# Swapping side chains in a minibinder against cellular retinoic acid-binding protein 1

The target, cellular retinoic acid-binding protein 1: MDGWTKESVCREAAEETEDQSHTPGREMANFSGTWKMRSSENFDELLKALGVNAMLRKVAVAAASKPHVEIKQDGEHFYIKTSTTVRTTEISFQIGEEFNEETVDGRKCKSLATWETENKIYCKQTLVSGNGPKTFWSRELKGDELILVSLVI

The starting 82-residue minibinder: GPPPPPEEEEEELPIPITQEQYEFLLDLLIILPEIAKELVKEIIRAAKKGDKKKAKKLIKELIEIRKFRAKIKRAIMRYLQQ

This is the structural model for those sequences.
Amino acid sequence: MDGWTKESVCREAAEETEDQSHTPGREMANFSGTWKMRSSENFDELLKALGVNAMLRKVAVAAASKPHVEIKQDGEHFYIKTSTTVRTTEISFQIGEEFNEETVDGRKCKSLATWETENKIYCKQTLVSGNGPKTFWSRELKGDELILVSLVI
Amino acid sequence: GPPPPPEEEEEELPIPITQEQYEFLLDLLIILPEIAKELVKEIIRAAKKGDKKKAKKLIKELIEIRKFRAKIKRAIMRYLQQ
């Protein structure tokens, strides 16, 4: 997966520091915080690569707001809320425990998140019914940046 | 002789589409029909005022939105296949 770091990067104002459940005294990363894509360059570059003219790219990027992500992590428990102009999704899960998830396009799956490294979570997703590809995502914390990778297996 | 690679421009995404890009494309599929509806209203208003130049320009934009939706659907399929 080298060279797959063209993911969305979220960076927001200073995080709260008073939450003792988020205080590191452990080696695992703490993903808590408010994450927002600072730039629409990633979306604009995608649309340009698809051959979309400049006027429509500007309209599309303006109309489909950059995602805002809130992560609350308490030990091995995660709550992740993602908001855009047209959708809000929320998931809660425990590392190592299967949970229900619905893809943005409405497919129901079973998901299982595990630590891949001290600062990276890997999540395998399997459709609840029917045949379909298996997918995964990962989220990796690198300083003030959150790196997202996804693949179909 | 060796055939040239004829569609390099069509495959010129230098990297796979990310999950965030995919979700952005899905959001656009929800948003673009609404933009198209507003454009139709503006076309009708321009036609009623007799402003044929504006109406013709807006009709071209509507056609571009249909092409845009087709490109989005193609990109979505590429993401699901990668």
């Amino acid at each position: 997966m080298d060279g797959w770091t063209k993911e969305s990067v979220c960076r927001e104002a200073a995080e709260e520091t008073e939450d003792q459940s988020h205080t590191p005294g452990r080696e695992m990363a703490n993903f808590s915080g408010t994450w927002k894509m600072r730039s629409s360059e990633n979306f604009d570059e995608l649309l340009k690569a698809l051959g979309v003219n400049a006027m429509l790219r500007k309209v599309a990027v303006a109309a489909a707001s950059k995602p805002h992500v809130e992560i609350k992590q308490d030990g091995e428990h995660f709550y992740i809320k993602t908001s855009t102009t047209v959708r809000t999704t929320e998931i809660s899960f425990q590392i190592g425990e299967e949970f229900n998830e619905e893809t943005v396009d409405g497919r129901k799956c079973k998901s299982l998140a595990t630590w891949e490294t001290e600062n990276k979570i890997y999540c395998k997703q399997t459709l609840v019914s029917g045949n379909g590809p298996k997918t995964f995502w990962s989220r990796e914390l690198k300083g003030d940046e959150l790196i997202l990778v996804s693949l179909v297996i | 002789g060796p055939p040239p690679p004829p569609e390099e421009e069509e495959e010129e995404l230098p990297i796979p589409i990310t999950q965030e890009q995919y979700e952005f494309l899905l959001d656009l599929l929800i948003i673009l029909p609404e933009i198209a509806k507003e454009l139709v209203k503006e076309i009708i208003r321009a036609a009623k005022k007799g402003d044929k130049k504006k109406a013709k320009k807006l009709i071209k934009e509507l056609i571009e939105i249909r092409k845009f939706r087709a490109k989005i659907k193609r990109a979505i399929m590429r993401y699901l296949q990668q």

The binder lays two helices against a largely hydrophobic, helical patch of the target that includes Phe43, Leu46, Leu47, Leu50, Leu56 and Ala64. Alongside it, the target offers polar Thr84, Arg87 and Asp105, and a stretch from Leu148 to Ile153.

The structures and binding outcomes here are predictions, with no experiment behind them. Each trial makes swaps in the best binder so far, called the reference.

Trial 1. The mutant with phenylalanine 24 to glutamine and glutamate 64 to serine should bind far less avidly than the reference. On the binder's first helix, Phe24 rests against target Phe43, Leu47, Val61 and Ala64. Glutamine reaches only target Met37 and Phe43, and the binder shifts. Position 64, on the second helix, grazes target Asn53 and Leu56 either way. Lost hydrophobic packing may contribute, but this trial cannot separate the swaps.

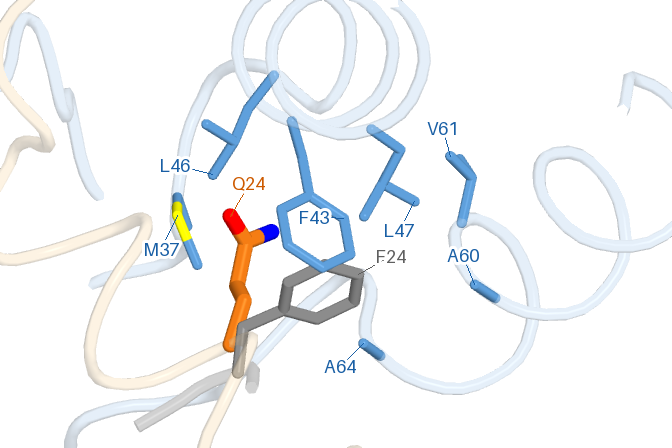
Phenylalanine 24 to glutamine near target Phe43, Leu47 and Ala64, with the old side chain gray, the new one orange and target residues blue. Only one of the repeated predictions is pictured each time, with dashes for its possible hydrogen bonds; the text counts only contacts that most of the models share.

Trial 2. According to the prediction, the variant with phenylalanine 24 to glutamine and glutamate 61 to methionine binds worse than the reference. Glutamine keeps target Phe43 and Ala64 but gives up Leu47 and Val61. On the second helix, methionine only brushes target Met55, where glutamate sits snugly.

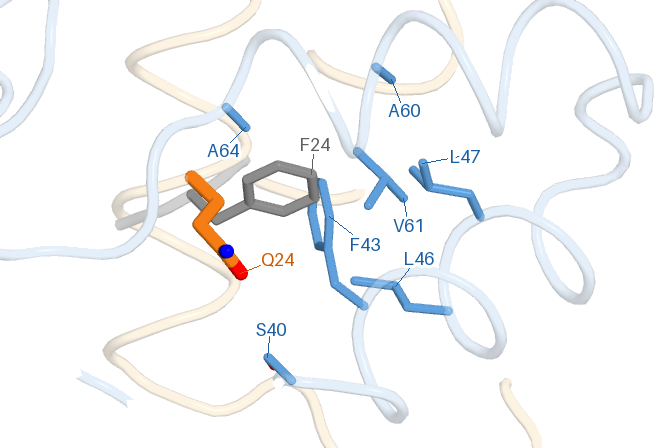
Phenylalanine 24 to glutamine beside target Phe43, Leu47, Val61 and Ala64.

Trial 3. Carrying phenylalanine 24 to glutamine alone, the binder forms a weaker predicted interaction. Glutamine retains only target Phe43, and the binder shifts, bringing its Leu25 and Leu28 against that ring. A polar amide probably suits this greasy patch less well than an aromatic ring does. The larger loss in trial 1 suggests that the serine adds a cost there.

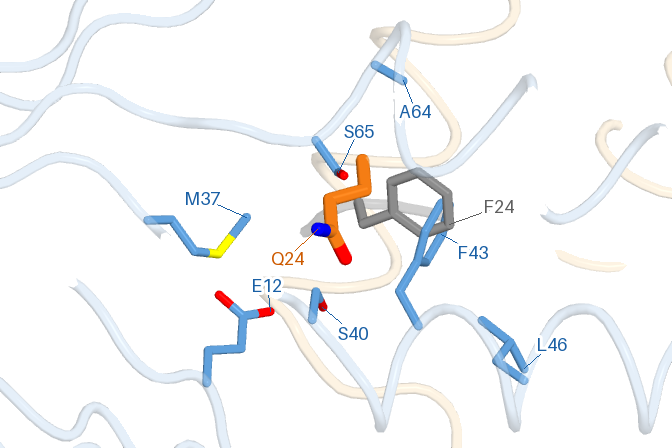
Phenylalanine 24 to glutamine among target Met37, Phe43, Leu46 and Ala64.

Trial 4. With phenylalanine 68 to leucine and tyrosine 79 to arginine, predicted binding weakens sharply. From the second helix, Phe68 spans target Leu47, Val52, Leu56 and Ala60, whereas the smaller leucine reaches only Val52 and Leu56. Arginine gives up the tyrosine's light touch on target Val152, and the salt bridge from binder Glu23 to target Arg87 also disappears. Either swap could be responsible.

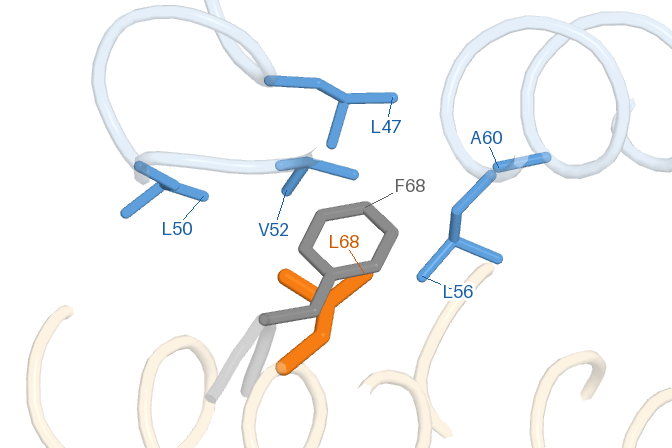
Phenylalanine 68 to leucine near target Leu47, Val52, Leu56 and Ala60.

Trial 5. When leucine 80 is changed to isoleucine, binding should stay about the same. Near the end of the second helix, leucine just grazes target Arg107 and isoleucine makes no lasting contact, so there seems to be little to lose. The starting design remains the reference.

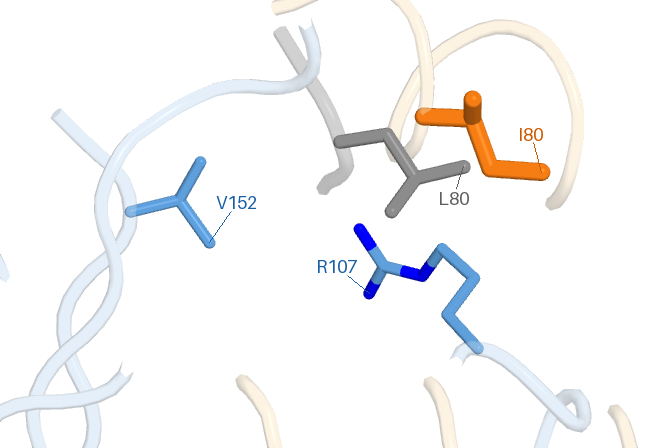
Leucine 80 to isoleucine, with target Arg107 and Val152.

Trial 6. The mutant combining isoleucine 15 to valine and glutamate 20 to glutamine shows enhanced binding in the prediction. Binder loop position 15 has no stable contact in either form. On the first helix, residue 20 moves from target Leu148 to Glu7. Removing a negative charge may ease the approach to that acidic residue, though neither swap is tested alone. Both enter the reference.

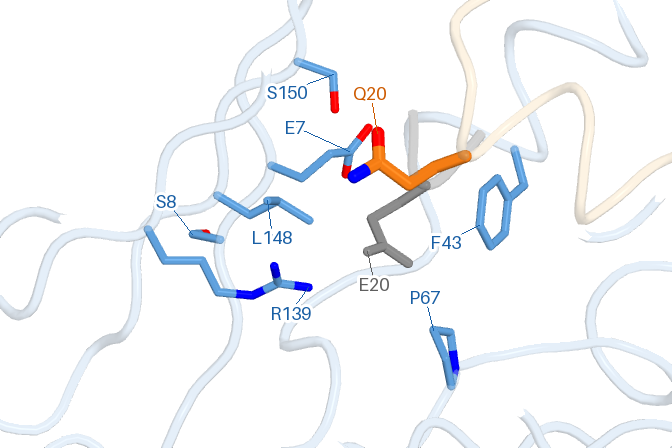
Glutamate 20 to glutamine near target Glu7 and Leu148.

Trial 7. The isoleucine 76 to lysine mutant should bind more avidly than the reference. Neither side chain at this second-helix position steadily touches the target, so the effect appears indirect. Binder Leu80 and Gln82 gain packing against target Arg107 and Val152, respectively, while binder Leu13 leaves target Leu50. The lysine is carried forward.

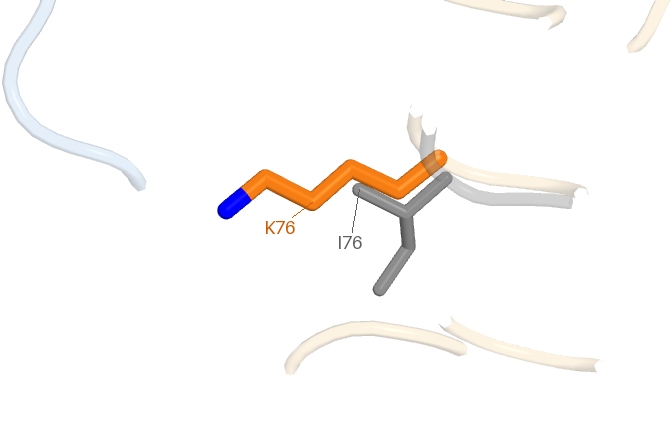
Isoleucine 76 to lysine, with no target residue near enough to draw.

Trial 8. According to the prediction, the glutamate 23 to tyrosine variant binds far worse. This first-helix residue still meets target Val104, but its salt bridge to target Arg87 is gone, and binder Leu26, Leu80 and Gln82 lose contacts too. The likely cause is that a neutral ring cannot replace a carboxylate as the arginine's partner.

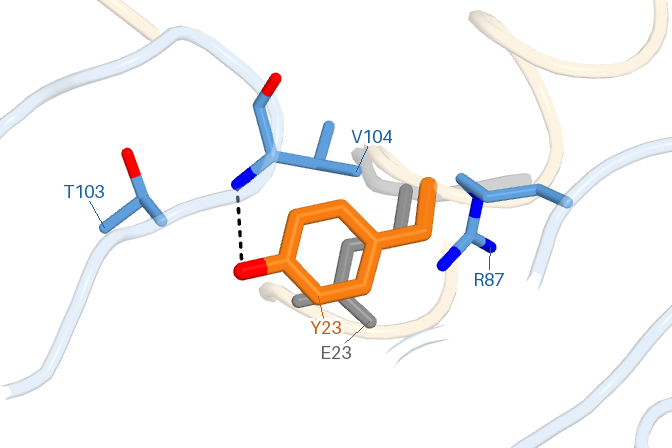
Glutamate 23 to tyrosine beside target Arg87 and Val104.

Trial 9. Carrying threonine 18 to serine, the binder forms an interaction expected to roughly match that of the reference. This loop residue trades packing against target Thr5 for glancing contact with Ser150 and Val152, while binder Leu13 regains target Leu50. The threonine's methyl group seems dispensable, but the swap is not kept.

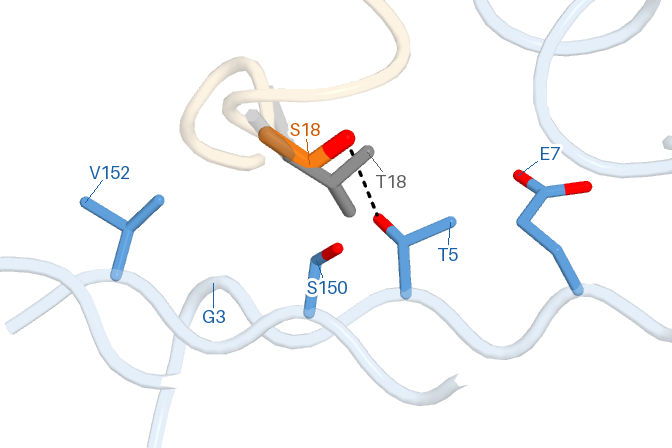
Threonine 18 to serine near target Thr5, Ser150 and Val152.

Trial 10. With phenylalanine 24 to proline and aspartate 27 to histidine, predicted binding weakens greatly. In the reference, binder Asp27 hydrogen-bonds to target Thr84, lies against Val86 and forms a salt bridge with Arg87. The variant cannot be placed reliably, so its contacts are unknown. Proline may distort the first helix, and histidine lacks the negative charge that suits the arginine.

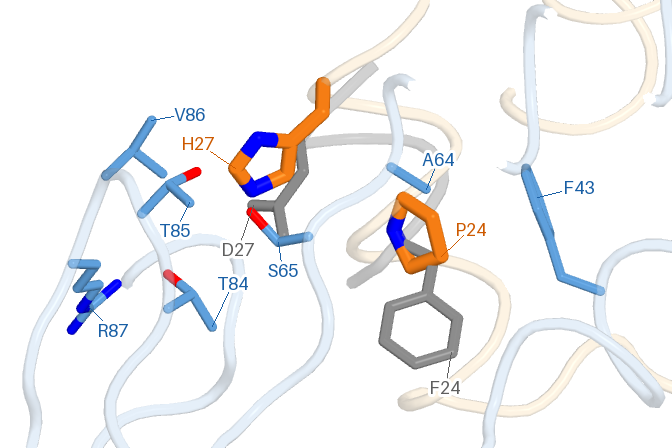
Phenylalanine 24 to proline and aspartate 27 to histidine, with target Phe43, Thr84 and Arg87.

Trial 11. When phenylalanine 24 to glutamine and isoleucine 35 to tyrosine are applied together, binding should hold roughly steady. Glutamine keeps target Phe43 but loses Ala64, while position 35, further along the first helix, skims target Val59 either way. The tyrosine or the swaps adopted earlier may offset the glutamine's cost, but the contacts do not show how. The reference stands.

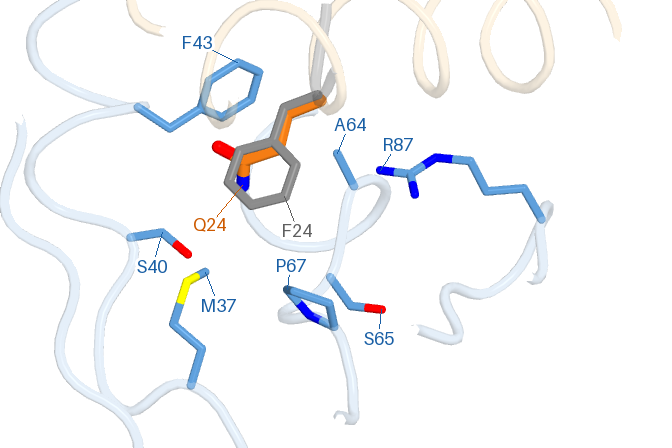
Phenylalanine 24 to glutamine near target Phe43, Ala64 and Pro67.

Trial 12. The mutant combining aspartate 27 to tryptophan and isoleucine 31 to valine shows greatly diminished binding in the prediction. No trustworthy bound arrangement emerges. Tryptophan puts a bulky, uncharged ring where aspartate pairs with target Thr84 and Arg87, and valine shortens a side chain that covers target Ala63, Ala64 and Val86. Either could unsettle the first helix's fit.

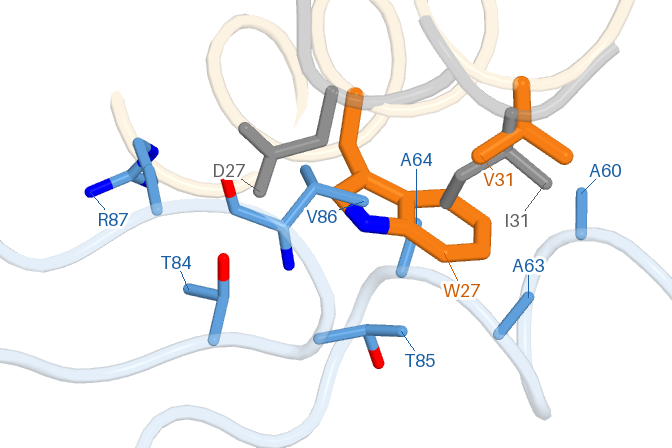
Aspartate 27 to tryptophan and isoleucine 31 to valine, overlaid on the earlier design's pose near target Ala64, Thr84, Val86 and Arg87.

Trial 13. The mutant with tyrosine 22 to alanine and glutamate 23 to methionine should bind less avidly than the reference. Alanine forfeits the tyrosine's hydrogen bond to target Asp105. Methionine cannot form the salt bridge to target Arg87 and settles against Pro67 and Thr82 instead. New packing along the first helix apparently fails to repay these polar losses.

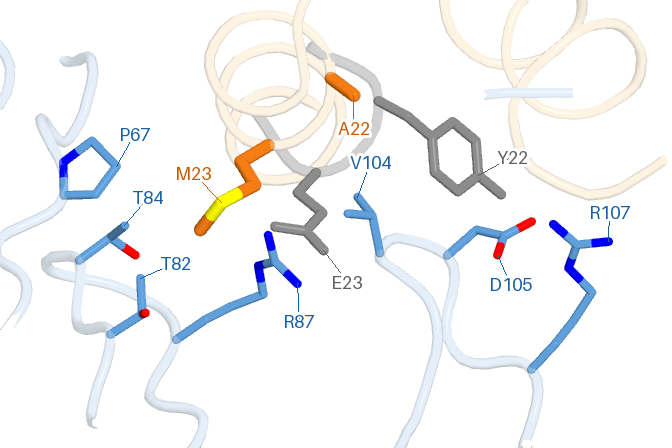
Tyrosine 22 to alanine and glutamate 23 to methionine, with target Pro67, Thr82, Arg87 and Asp105.

Trial 14. According to the prediction, the variant with glutamate 12 to valine and alanine 75 to isoleucine binds better. Binder loop position 12 makes no lasting contact before or after. On the second helix, position 75 stays against target Leu50, which the larger isoleucine may cover more fully. Binder Leu25 also reaches that leucine, and binder Pro14 and Tyr22 gain contacts while Ile17, Phe68 and Lys71 lose some. The credit cannot be divided, and both swaps join the reference.

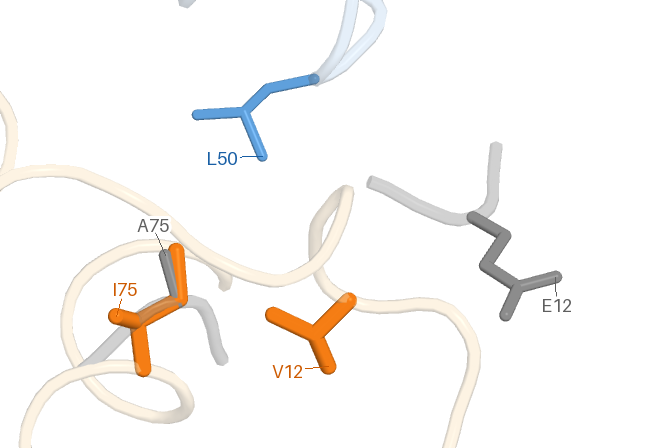
Alanine 75 to isoleucine and glutamate 12 to valine, with target Leu50.

Trial 15. Carrying phenylalanine 24 to glutamine and isoleucine 75 to valine, the binder forms a weaker predicted interaction. Glutamine holds target Phe43 but releases Leu47 and Ala64, and the shorter valine hardly reaches target Leu50. Both swaps thin the hydrophobic packing, which plausibly explains the decline.

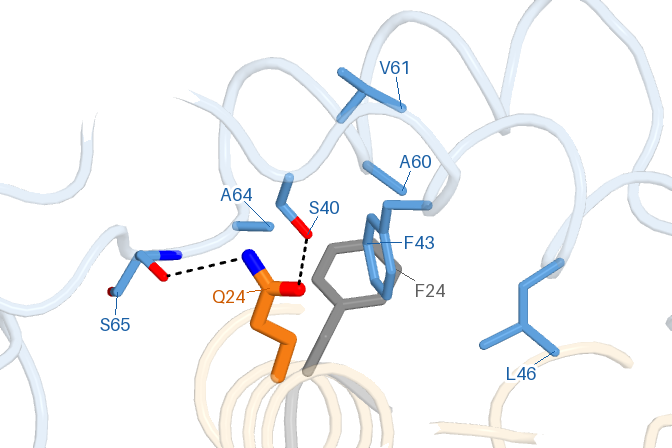
Phenylalanine 24 to glutamine beside target Phe43, Leu46 and Ala64.

Trial 16. With glutamine 19 to phenylalanine, predicted binding weakens. At the start of the first helix, the ring keeps target Ser150 and exchanges Val152 for Cys10 and Val104. Meanwhile, binder Tyr79 and Gln82 lose their hydrogen bonds to target Arg107 and Ile153, respectively. Accommodating the ring may cost more at the binder's tail than it gains locally.

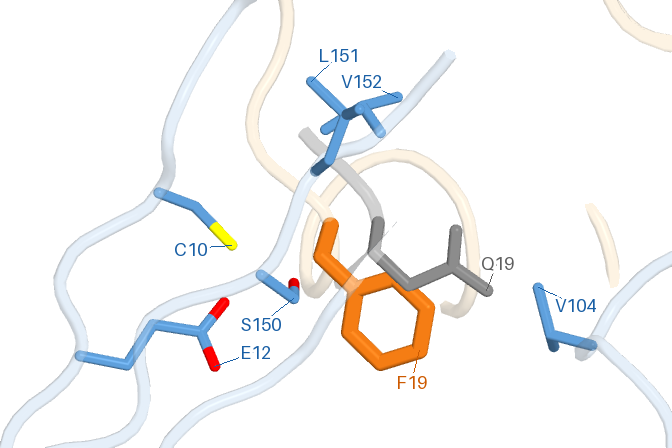
Glutamine 19 to phenylalanine near target Cys10, Val104, Ser150 and Val152.

The best design comes from trial 14 and is predicted to bind far better than the starting one, with a confidently modelled interface. It carries glutamate 12 to valine, isoleucine 15 to valine, glutamate 20 to glutamine, alanine 75 to isoleucine and isoleucine 76 to lysine.

Its sequence: GPPPPPEEEEEVLPVPITQQQYEFLLDLLIILPEIAKELVKEIIRAAKKGDKKKAKKLIKELIEIRKFRAKIKRIKMRYLQQ

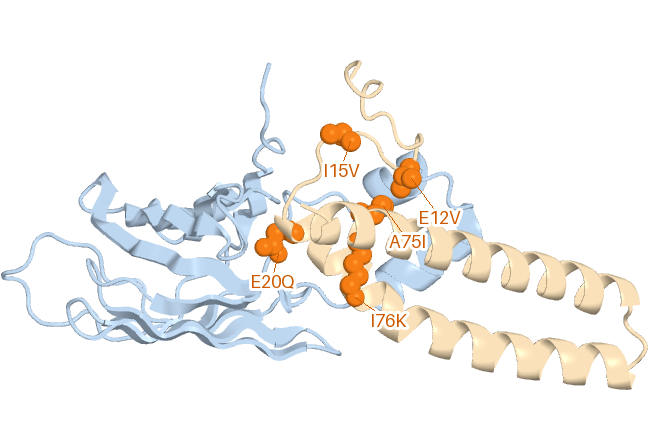
The whole final complex, with the target pale blue, the binder pale orange and side chains that differ from the start as orange spheres.

The predictions favor a binder that covers the target's helical patch with large hydrophobic side chains: Phe24 against target Phe43, Leu47 and Ala64, Phe68 against target Leu47, Val52 and Leu56, and Ile75 against target Leu50. Beside these, they favor acidic binder residues at 23 and 27 facing target Arg87, Ile31 over target Val86, and Tyr22 hydrogen-bonded to target Asp105. Among these positions, only 23 and 24 are tested alone, so the case for the others is less direct. Binder Lys76 helps without steady contact, and a neutral Gln20 may help too.

The changes to avoid are removing the acids that face target Arg87, shrinking the hydrophobic anchors, putting phenylalanine at binder position 19 and, probably, placing proline within the first helix. Glutamine at binder position 24 usually weakens predicted binding, although one combination tolerates it.